# A nanobody interface with an AraC/XylS-type protein from Cobetia

The target was an HTH araC/xylS-type domain-containing protein from Cobetia, and the sequence used may represent only one domain of it. The binder was a nanobody (VHH) of 115 residues.

Target sequence: MISECLAARPAQTDAGERHPPRETADWKETLEDWIHNGEVAYQSQAEIAARLGMSVRQLQRRYRDAYGQTMTQDLRRRQLVRAAHLLQDRNVTVEAAAEMAGYRSAANFATAFRRQFGVPPSQRPVIDNSAV

Starting nanobody: EVQLVESGGGLVQAGESLRLSCAASGSVSGIDYWGWYRQPPGKQREGVAAILSNGRTHYAESVKGRFAISKANAKNTVYLQMNSLRPEDTAVYYCKVLRGFDFYWGQGTQVTVSS

The two are predicted to dock like this:
Amino acid sequence: MISECLAARPAQTDAGERHPPRETADWKETLEDWIHNGEVAYQSQAEIAARLGMSVRQLQRRYRDAYGQTMTQDLRRRQLVRAAHLLQDRNVTVEAAAEMAGYRSAANFATAFRRQFGVPPSQRPVIDNSAV
Amino acid sequence: EVQLVESGGGLVQAGESLRLSCAASGSVSGIDYWGWYRQPPGKQREGVAAILSNGRTHYAESVKGRFAISKANAKNTVYLQMNSLRPEDTAVYYCKVLRGFDFYWGQGTQVTVSS
């Protein structure tokens, strides 16, 4: 699933009105680009699905098939990595990091963070980019 | 890529005000965190203020009530209004943004506050 190097899709040629249709995996590469560029960080799965031209149920099924886990779980995992990187700056409070990861409860954020990284967010662990 | 340019630094007297600007260009869609940082002479860089895409702001305790961060979305520009400046605020001030999983830094602008 995860795009190597998060490379942009090759530009479509404009050699005529009949551009080759994108392959069935184009939704995946498009979504990865949006995630990488921060374009969907605050959008619901329904909004994302609509932008991809499919239903929420179809997106969720395709995501599970392609990634081996639910879209909810994987996007949450990715947002926790972002939060951990933000926490390296002492200017960012644990509350702010929780908000950036989409949590309304600092307690729920701390529980999820500890599950993923093995320590509470208040310890501000150093993680590498390979945890993405 | 995102490029950041800070401006508005300079030499001022204690008690005066300055307004810093940080203009973002390039691939600016999707930025959801804007922060101001400073590096005082001989010290480590420290966070000063931040603003999130939902409008919430955060401040270092040492600047609360004196500094205000704001953002002009249409201009892709974040500002730091610095009032009641003190010699201890002397530093190079940097802008930082997060887009997706990448942080981008500006080059910094010098603020010097004389007594």
């Amino acid at each position: 699933m995860i795009s190597e190097c998060l490379a942009a899709r090759p530009a479509q040629t404009d050699a005529g009105e009949r551009h080759p249709p994108r392959e069935t995996a184009d939704w995946k590469e498009t979504l990865e680009d949006w995630i990488h560029n921060g374009e969907v960080a605050y959008q619901s799965q329904a909004e994302i699905a609509a932008r991809l031209g499919m239903s929420v149920r179809q997106l969720q099924r395709r995501y599970r098939d392609a990634y081996g886990q639910t879209m909810t779980q994987d996007l949450r995992r990715r947002q926790l990595v972002r939060a951990a990187h933000l926490l390296q700056d002492r200017n960012v409070t644990v509350e702010a990091a929780a908000e950036m990861a989409g949590y309304r409860s600092a307690a729920n954020f701390a529980t999820a963070f500890r599950r993923q990284f093995g320590v509470p967010p208040s310890q501000r662990p150093v993680i590498d980019n390979s945890a993405v | 890529e995102v490029q950041l340019v800070e401006s508005g630094g300079g030499l001022v007297q204690a008690g005066e005000s300055l307004r810093l600007s940080c203009a973002a260009s390039g691939s600016v869609s999707g930025i959801d965190y804007w922060g101001w940082y400073r590096q005082p002479p001989g010290k480590q860089r420290e966070g000063v203020a931040a603003i999130l895409s939902n409008g919430r702001t955060h401040y270092a305790e040492s600047v609360k009530g004196r500094f205000a961060i704001s953002k002009a979305n249409a201009k892709n520009t974040v500002y730091l209004q610095m009032n009641s400046l003190r010699p201890e605020d002397t530093a190079v001030y940097y802008c930082k943004v997060l887009r997706g999983f990448d942080f981008y830094w500006g080059q910094g602008t010098q603020v010097t506050v004389s007594s």

Residues are numbered sequentially along each chain, not by an antibody scheme. The site comprised a target segment from Ile35 to Tyr42, a helical face bearing Arg78, Val81, Arg82, His85 and Leu86, a loop from Asp89 to Thr93, a helical patch of Ala96, Glu99 and Met100, and Asn129 and Val132 near the C-terminus.

Every structure and every judgement of binding here came from computation rather than measurement. Each candidate was made from the best design so far, the incumbent, and compared with it.

## CDR3 and the surface around target Arg82

It would seem that G100A left predicted affinity for the target far lower. Binder Gly100, in CDR3, had made a backbone hydrogen bond to target Arg82, whereas the alanine variant could not be placed reliably on the target. The loop may need a conformation that glycine adopts easily, or there may be no room for a methyl group.

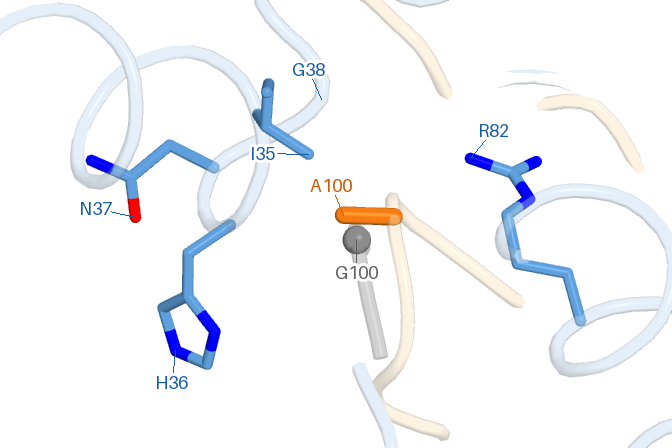
G100A beside target Ile35 to Gly38 and Arg82, with the old side chain in gray, the new one in orange and target residues in blue. Dashes in these pictures mark polar contacts in a single prediction; only those that persist from model to model count as bonds in the text.

Following F101I, modelled binding was greatly reduced. Binder Phe101 had rested against target Val81, Arg82 and Val132, and no credible bound arrangement emerged with isoleucine. Both residues are hydrophobic, so shape probably mattered: a flat ring can lie along an arginine side chain in a way that a short, branched one cannot.

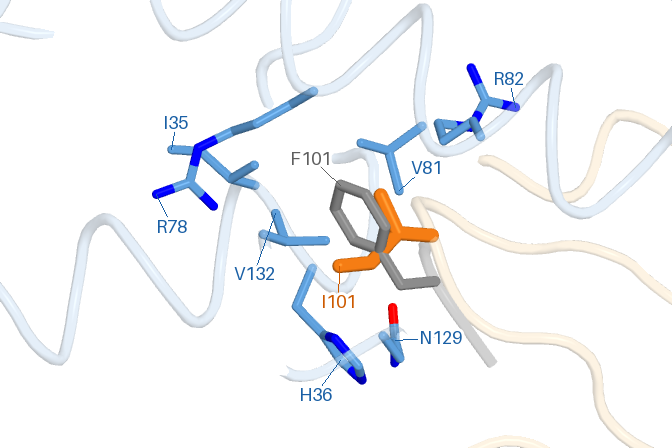
F101I among target Ile35, His36, Arg78, Val81, Arg82 and Val132.

In the G30E+F101Y variant, predicted recognition of the target was much poorer than in the incumbent. Binder Gly30, in CDR1, had only grazed target Asn37, Gly38 and Glu39, and the candidate's position on the target was uncertain. Glutamate might have been repelled by Glu39, or the tyrosine hydroxyl might have crowded the space occupied by the phenylalanine ring, but neither swap was tested alone.

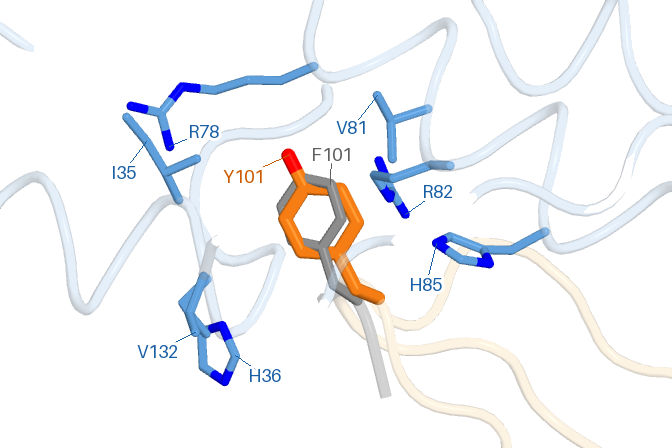
F101Y with target Ile35, His36, Arg78, Val81, Arg82 and His85.

## The surface from target Leu86 to Met100

The swap L52H made the binder's computed hold on the target far looser. Leu52, in CDR2, had lain against target Met100, and the histidine variant gave no dependable complex. A rigid, polar ring is plausibly a poorer partner for methionine than leucine is.

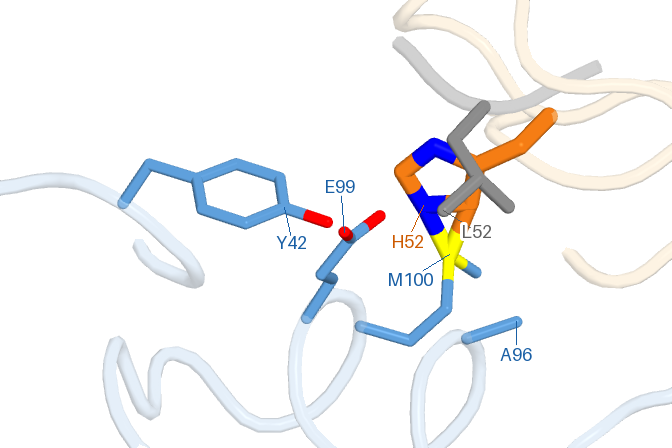
L52H near target Tyr42, Ala96, Glu99 and Met100.

When K96H+L98K was introduced into the incumbent, predicted binding declined steeply. In CDR3, Lys96 had formed a salt bridge with target Asp89, and Leu98 had contacted target Leu86. The new contacts could not be established. A mostly neutral histidine would be expected to weaken the ion pair, and lysine would bring charge to a nonpolar contact, so either swap could have been responsible.

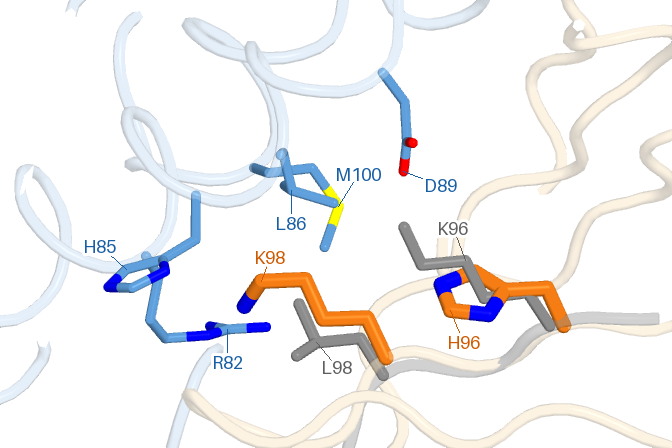
K96H+L98K laid onto the earlier design's pose, with target Arg82, His85, Leu86, Asp89 and Met100.

Y33K appeared to leave predicted affinity much lower. Binder Tyr33, in CDR1, had covered target Leu86 and Val92, and with lysine the nanobody found no convincing placement. A slender, charged side chain probably could not replace a broad ring over these hydrophobic residues.

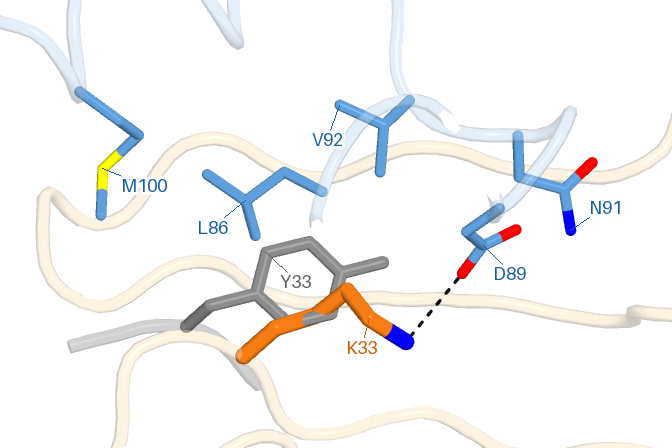
Y33K beside target Leu86, Asp89, Asn91, Val92 and Met100.

## CDR3 and CDR2 across the site

Following K96S+G100H, computed binding was sharply reduced. The swaps replaced the binder lysine that paired with target Asp89 and the glycine whose backbone bonded to target Arg82, and no trustworthy complex resulted. Given the earlier alanine result, histidine at position 100 might have sufficed, although the serine's share remained unknown.

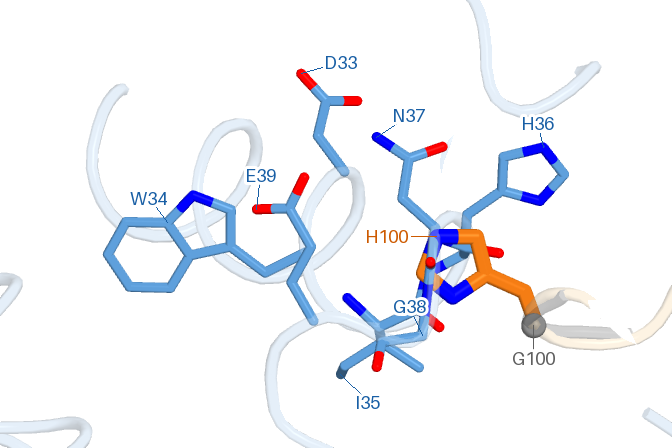
G100H laid onto the earlier design's pose, with target Asp33 to Glu39.

In the S53R+R99K variant, predicted recognition was improved over the incumbent. In CDR2, Arg53 lay against target Tyr42, as serine had. In CDR3, Lys99 stayed against target Asn37 but lacked the hydrogen bond made by arginine. The longer side chain at position 53 may have covered the tyrosine ring better, but the contacts did not clearly explain the gain, and neither swap could be credited alone. Both were carried forward in the new incumbent.

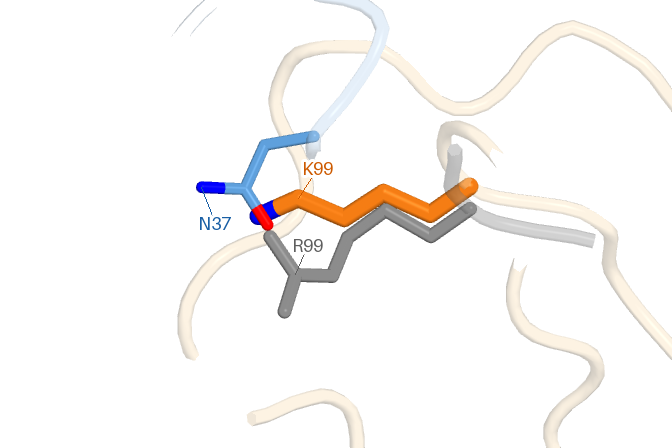
R99K beside target Asn37.

The effect of R56L+F101D was a far looser predicted hold on the target. Binder Arg56, in CDR2, had formed salt bridges with target Glu95 and Glu99. Binder Phe101 had sat among target Ile35, His36, Arg78, Arg82 and Val132, with a hydrogen bond between its backbone and that of His36. The candidate could not be positioned with confidence. Losing either the charge pairing or the ring could account for this, and the nearby target arginines did not seem to rescue the aspartate.

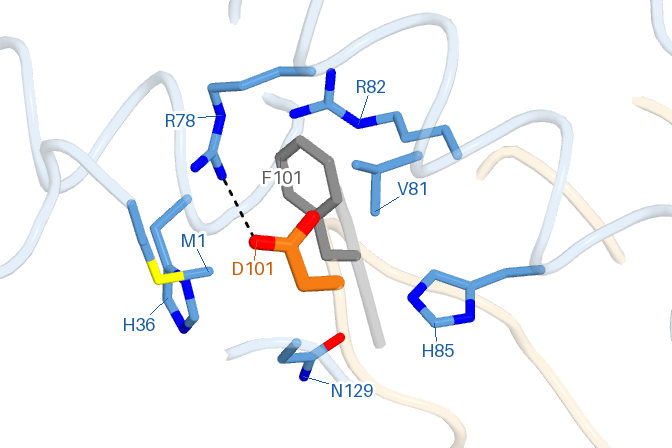
F101D with target His36, Arg78, Val81, Arg82, His85 and Asn129.

When L52E was introduced, modelled binding declined. Binder Leu52 had touched target Glu99 and Met100. Glutamate still reached Met100 but brought its negative charge close to Glu99, a likely source of repulsion. Elsewhere, framework Tyr37 gained a hydrogen bond to target Asn91, while binder His58 lost contact with target Ala96. Together with L52H, this suggested a preference for a nonpolar residue at position 52.

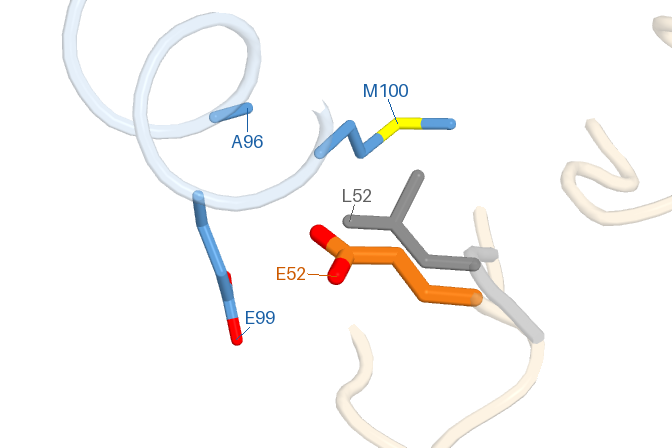
L52E facing target Ala96, Glu99 and Met100.

## The contacts of CDR1 and CDR2

It would seem that G30D left computed affinity far lower. Binder Gly30 had lightly brushed target Asn37 and Gly38, and the aspartate variant had no well-defined binding mode. This single swap showed that a position with little contact could still be restrictive, perhaps because of backbone geometry or the nearby acidic Glu39 of the target.

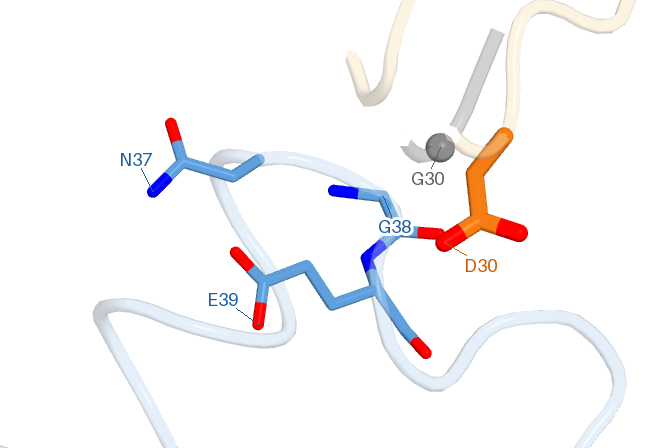
G30D beside target Asn37, Gly38 and Glu39.

Following Y33K+R53H, predicted binding was greatly reduced. Binder residue 33 exchanged its packing against target Leu86 and Met100 for a salt bridge with Asp89, while His53 kept the contact with target Tyr42 and added Met100. The nanobody shifted, separating its Tyr37, Leu52 and His58 from target Asp89, Glu99 and Ala96, respectively. Y33K had already fared badly alone, so the missing ring was the likelier cause, and the new salt bridge did not compensate.

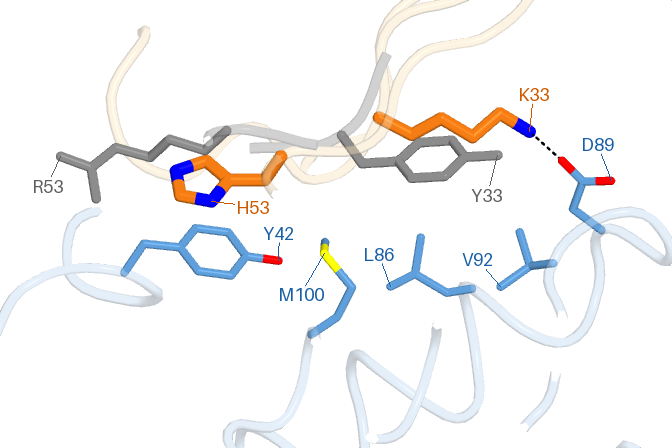
Y33K+R53H with target Tyr42, Leu86, Asp89, Val92 and Met100.

In the H58M variant, modelled recognition was better than in the incumbent. His58, in CDR2, had contacted target Ala96, whereas methionine also reached Asn91 and Val92. Binder Arg56 gained contact with Ala96, although binder Tyr33 and Leu52 drew away from target Met100 and Glu99, respectively. A flexible, nonpolar chain probably fitted this junction of loop and helix better. The candidate became the incumbent.

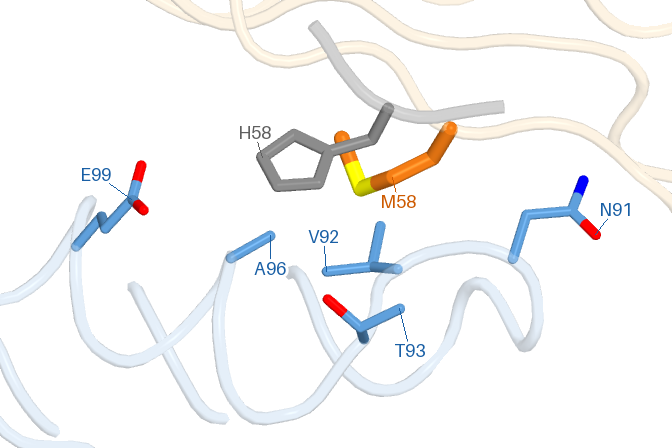
H58M among target Asn91, Val92, Thr93, Ala96 and Glu99.

With D32N+R53K, the predicted hold was neither appreciably tighter nor looser. Binder Asp32, in CDR1, had formed a salt bridge with target Arg82, hydrogen-bonded to Tyr42 and touched both Tyr42 and Met100. Asparagine retained only the packing against Tyr42, which binder Lys53 also contacted, as arginine had. The nanobody moved, and its Tyr33 settled against target Asp89. Hydrogen bonds to target Asn91 now came from Tyr33 and the framework Trp36 backbone instead of Gly47, while binder Phe101 lost its contact with target Ile35 and its backbone bond to His36. Gains and losses may have cancelled, and neither swap was kept.

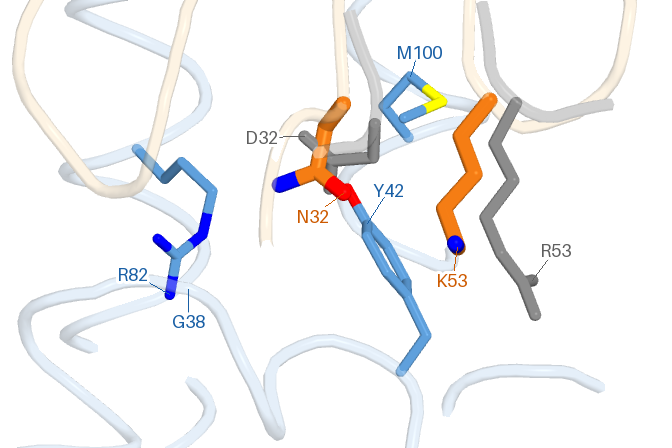
D32N+R53K with target Gly38, Tyr42, Arg82 and Met100.

When R53Y was introduced, computed binding held roughly steady. Tyrosine preserved the contact with target Tyr42 and added Met100, while binder Gly47 and Met58 lost their interactions with target Asn91. A positive charge therefore seemed unnecessary at position 53. The incumbent retained its arginine.

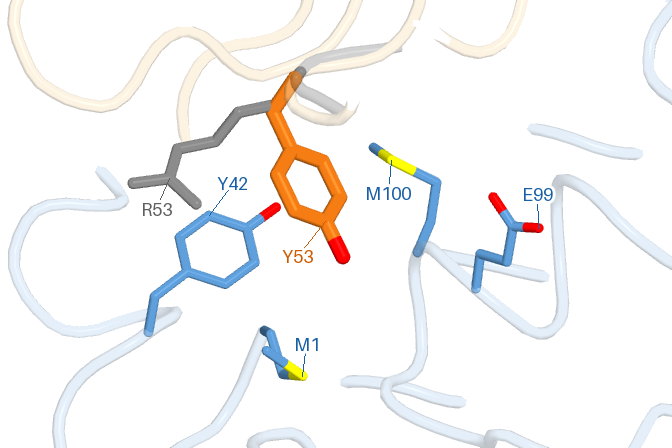
R53Y near target Tyr42, Glu99 and Met100.

Y33I+R56E seemed to leave predicted affinity far lower. Binder Ile33 touched target Leu86 and Asp89 but lacked tyrosine's contact with Val92 and its hydrogen bond to Asp89. Binder Glu56 remained against target Ala96, but the salt bridge to Glu99 became a meeting of like charges. The nanobody shifted, engaging target Asn91 through Ala49 and Ala50 instead of Gly47. Its Asn54 traded a hydrogen bond to target Glu99 for contact with Met100, and its Phe101 left target Ile35. Both the charge reversal and the lost ring were plausible causes.

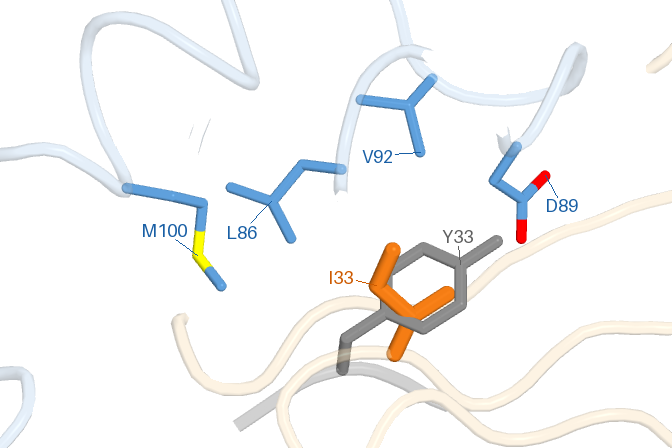
Y33I beside target Leu86, Asp89, Val92 and Met100.

Following V28T, predicted binding was enhanced. Neither valine nor threonine at this CDR1 position made a persistent contact with the target, so the contacts did not explain the result. Threonine is similar in shape but more polar, and an indirect effect on the loop was possible. The swap was carried forward.

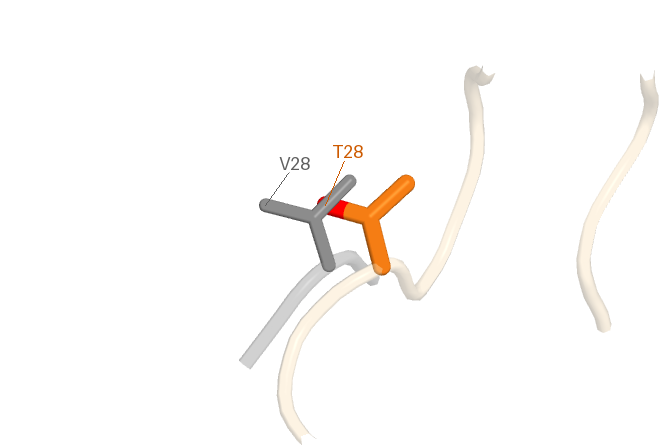
V28T, with no target residue close enough to be drawn.

In the M58I variant, computed recognition was poorer than in the incumbent. Isoleucine contacted target Asn91 and Val92 just as methionine had, but binder Lys99 lost a hydrogen bond that it had by then formed to the backbone of target Asn37. Branching near the backbone may have subtly altered how the nanobody sat, although the local contacts showed no difference. Methionine was retained.

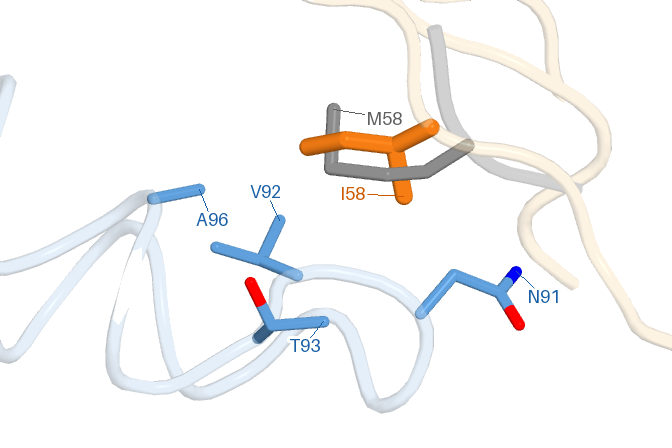
M58I with target Asn91, Val92, Thr93 and Ala96.

## The interface as a whole

The best design carried V28T+S53R+H58M+R99K. It was predicted to bind far better than the starting nanobody, and its interface was modelled with confidence.

Final nanobody: EVQLVESGGGLVQAGESLRLSCAASGSTSGIDYWGWYRQPPGKQREGVAAILRNGRTMYAESVKGRFAISKANAKNTVYLQMNSLRPEDTAVYYCKVLKGFDFYWGQGTQVTVSS

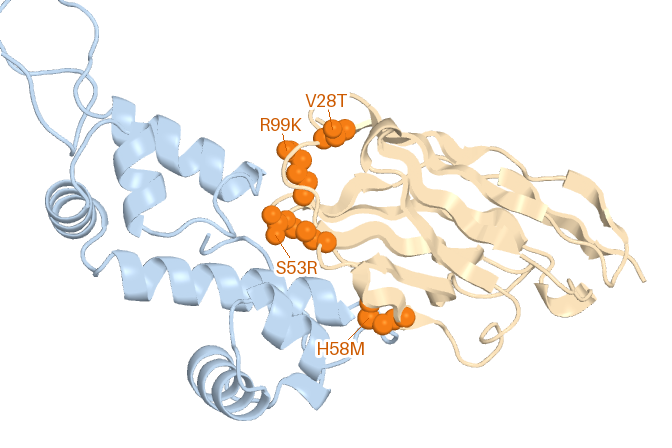
The whole final complex, with the target in pale blue, the binder in pale orange and side chains that differ from the start as orange spheres.

In CDR3, the predictions favored glycine at position 100, its backbone bonded to target Arg82, and phenylalanine at 101, surrounded by target Ile35, His36, Arg78, Val81, Arg82 and Val132. Binder Leu98 and Phe103 extended the packing over target His85 and Leu86, and Lys99 met target Asn37, though none of these was tested alone. In CDR1, the preferred residues were threonine at 28, glycine at 30 and tyrosine at 33, which both covered target Leu86 and hydrogen-bonded to Asp89.

In CDR2, the predictions favored nonpolar leucine at 52 against target Ala96 and Met100, and flexible methionine at 58, over histidine or isoleucine, against target Asn91 and Val92. Arginine at 56 complemented target Glu99, although it was only ever replaced alongside another swap. Position 53 was more permissive, accepting arginine or tyrosine against target Tyr42.

The predictions argued against enlarging binder Gly30 or Gly100, removing the rings at 33 or 101, making position 52 polar, or placing acidic side chains beside target Glu99. Overall, they favored closely fitted aromatic and nonpolar contacts, bordered by complementary charges.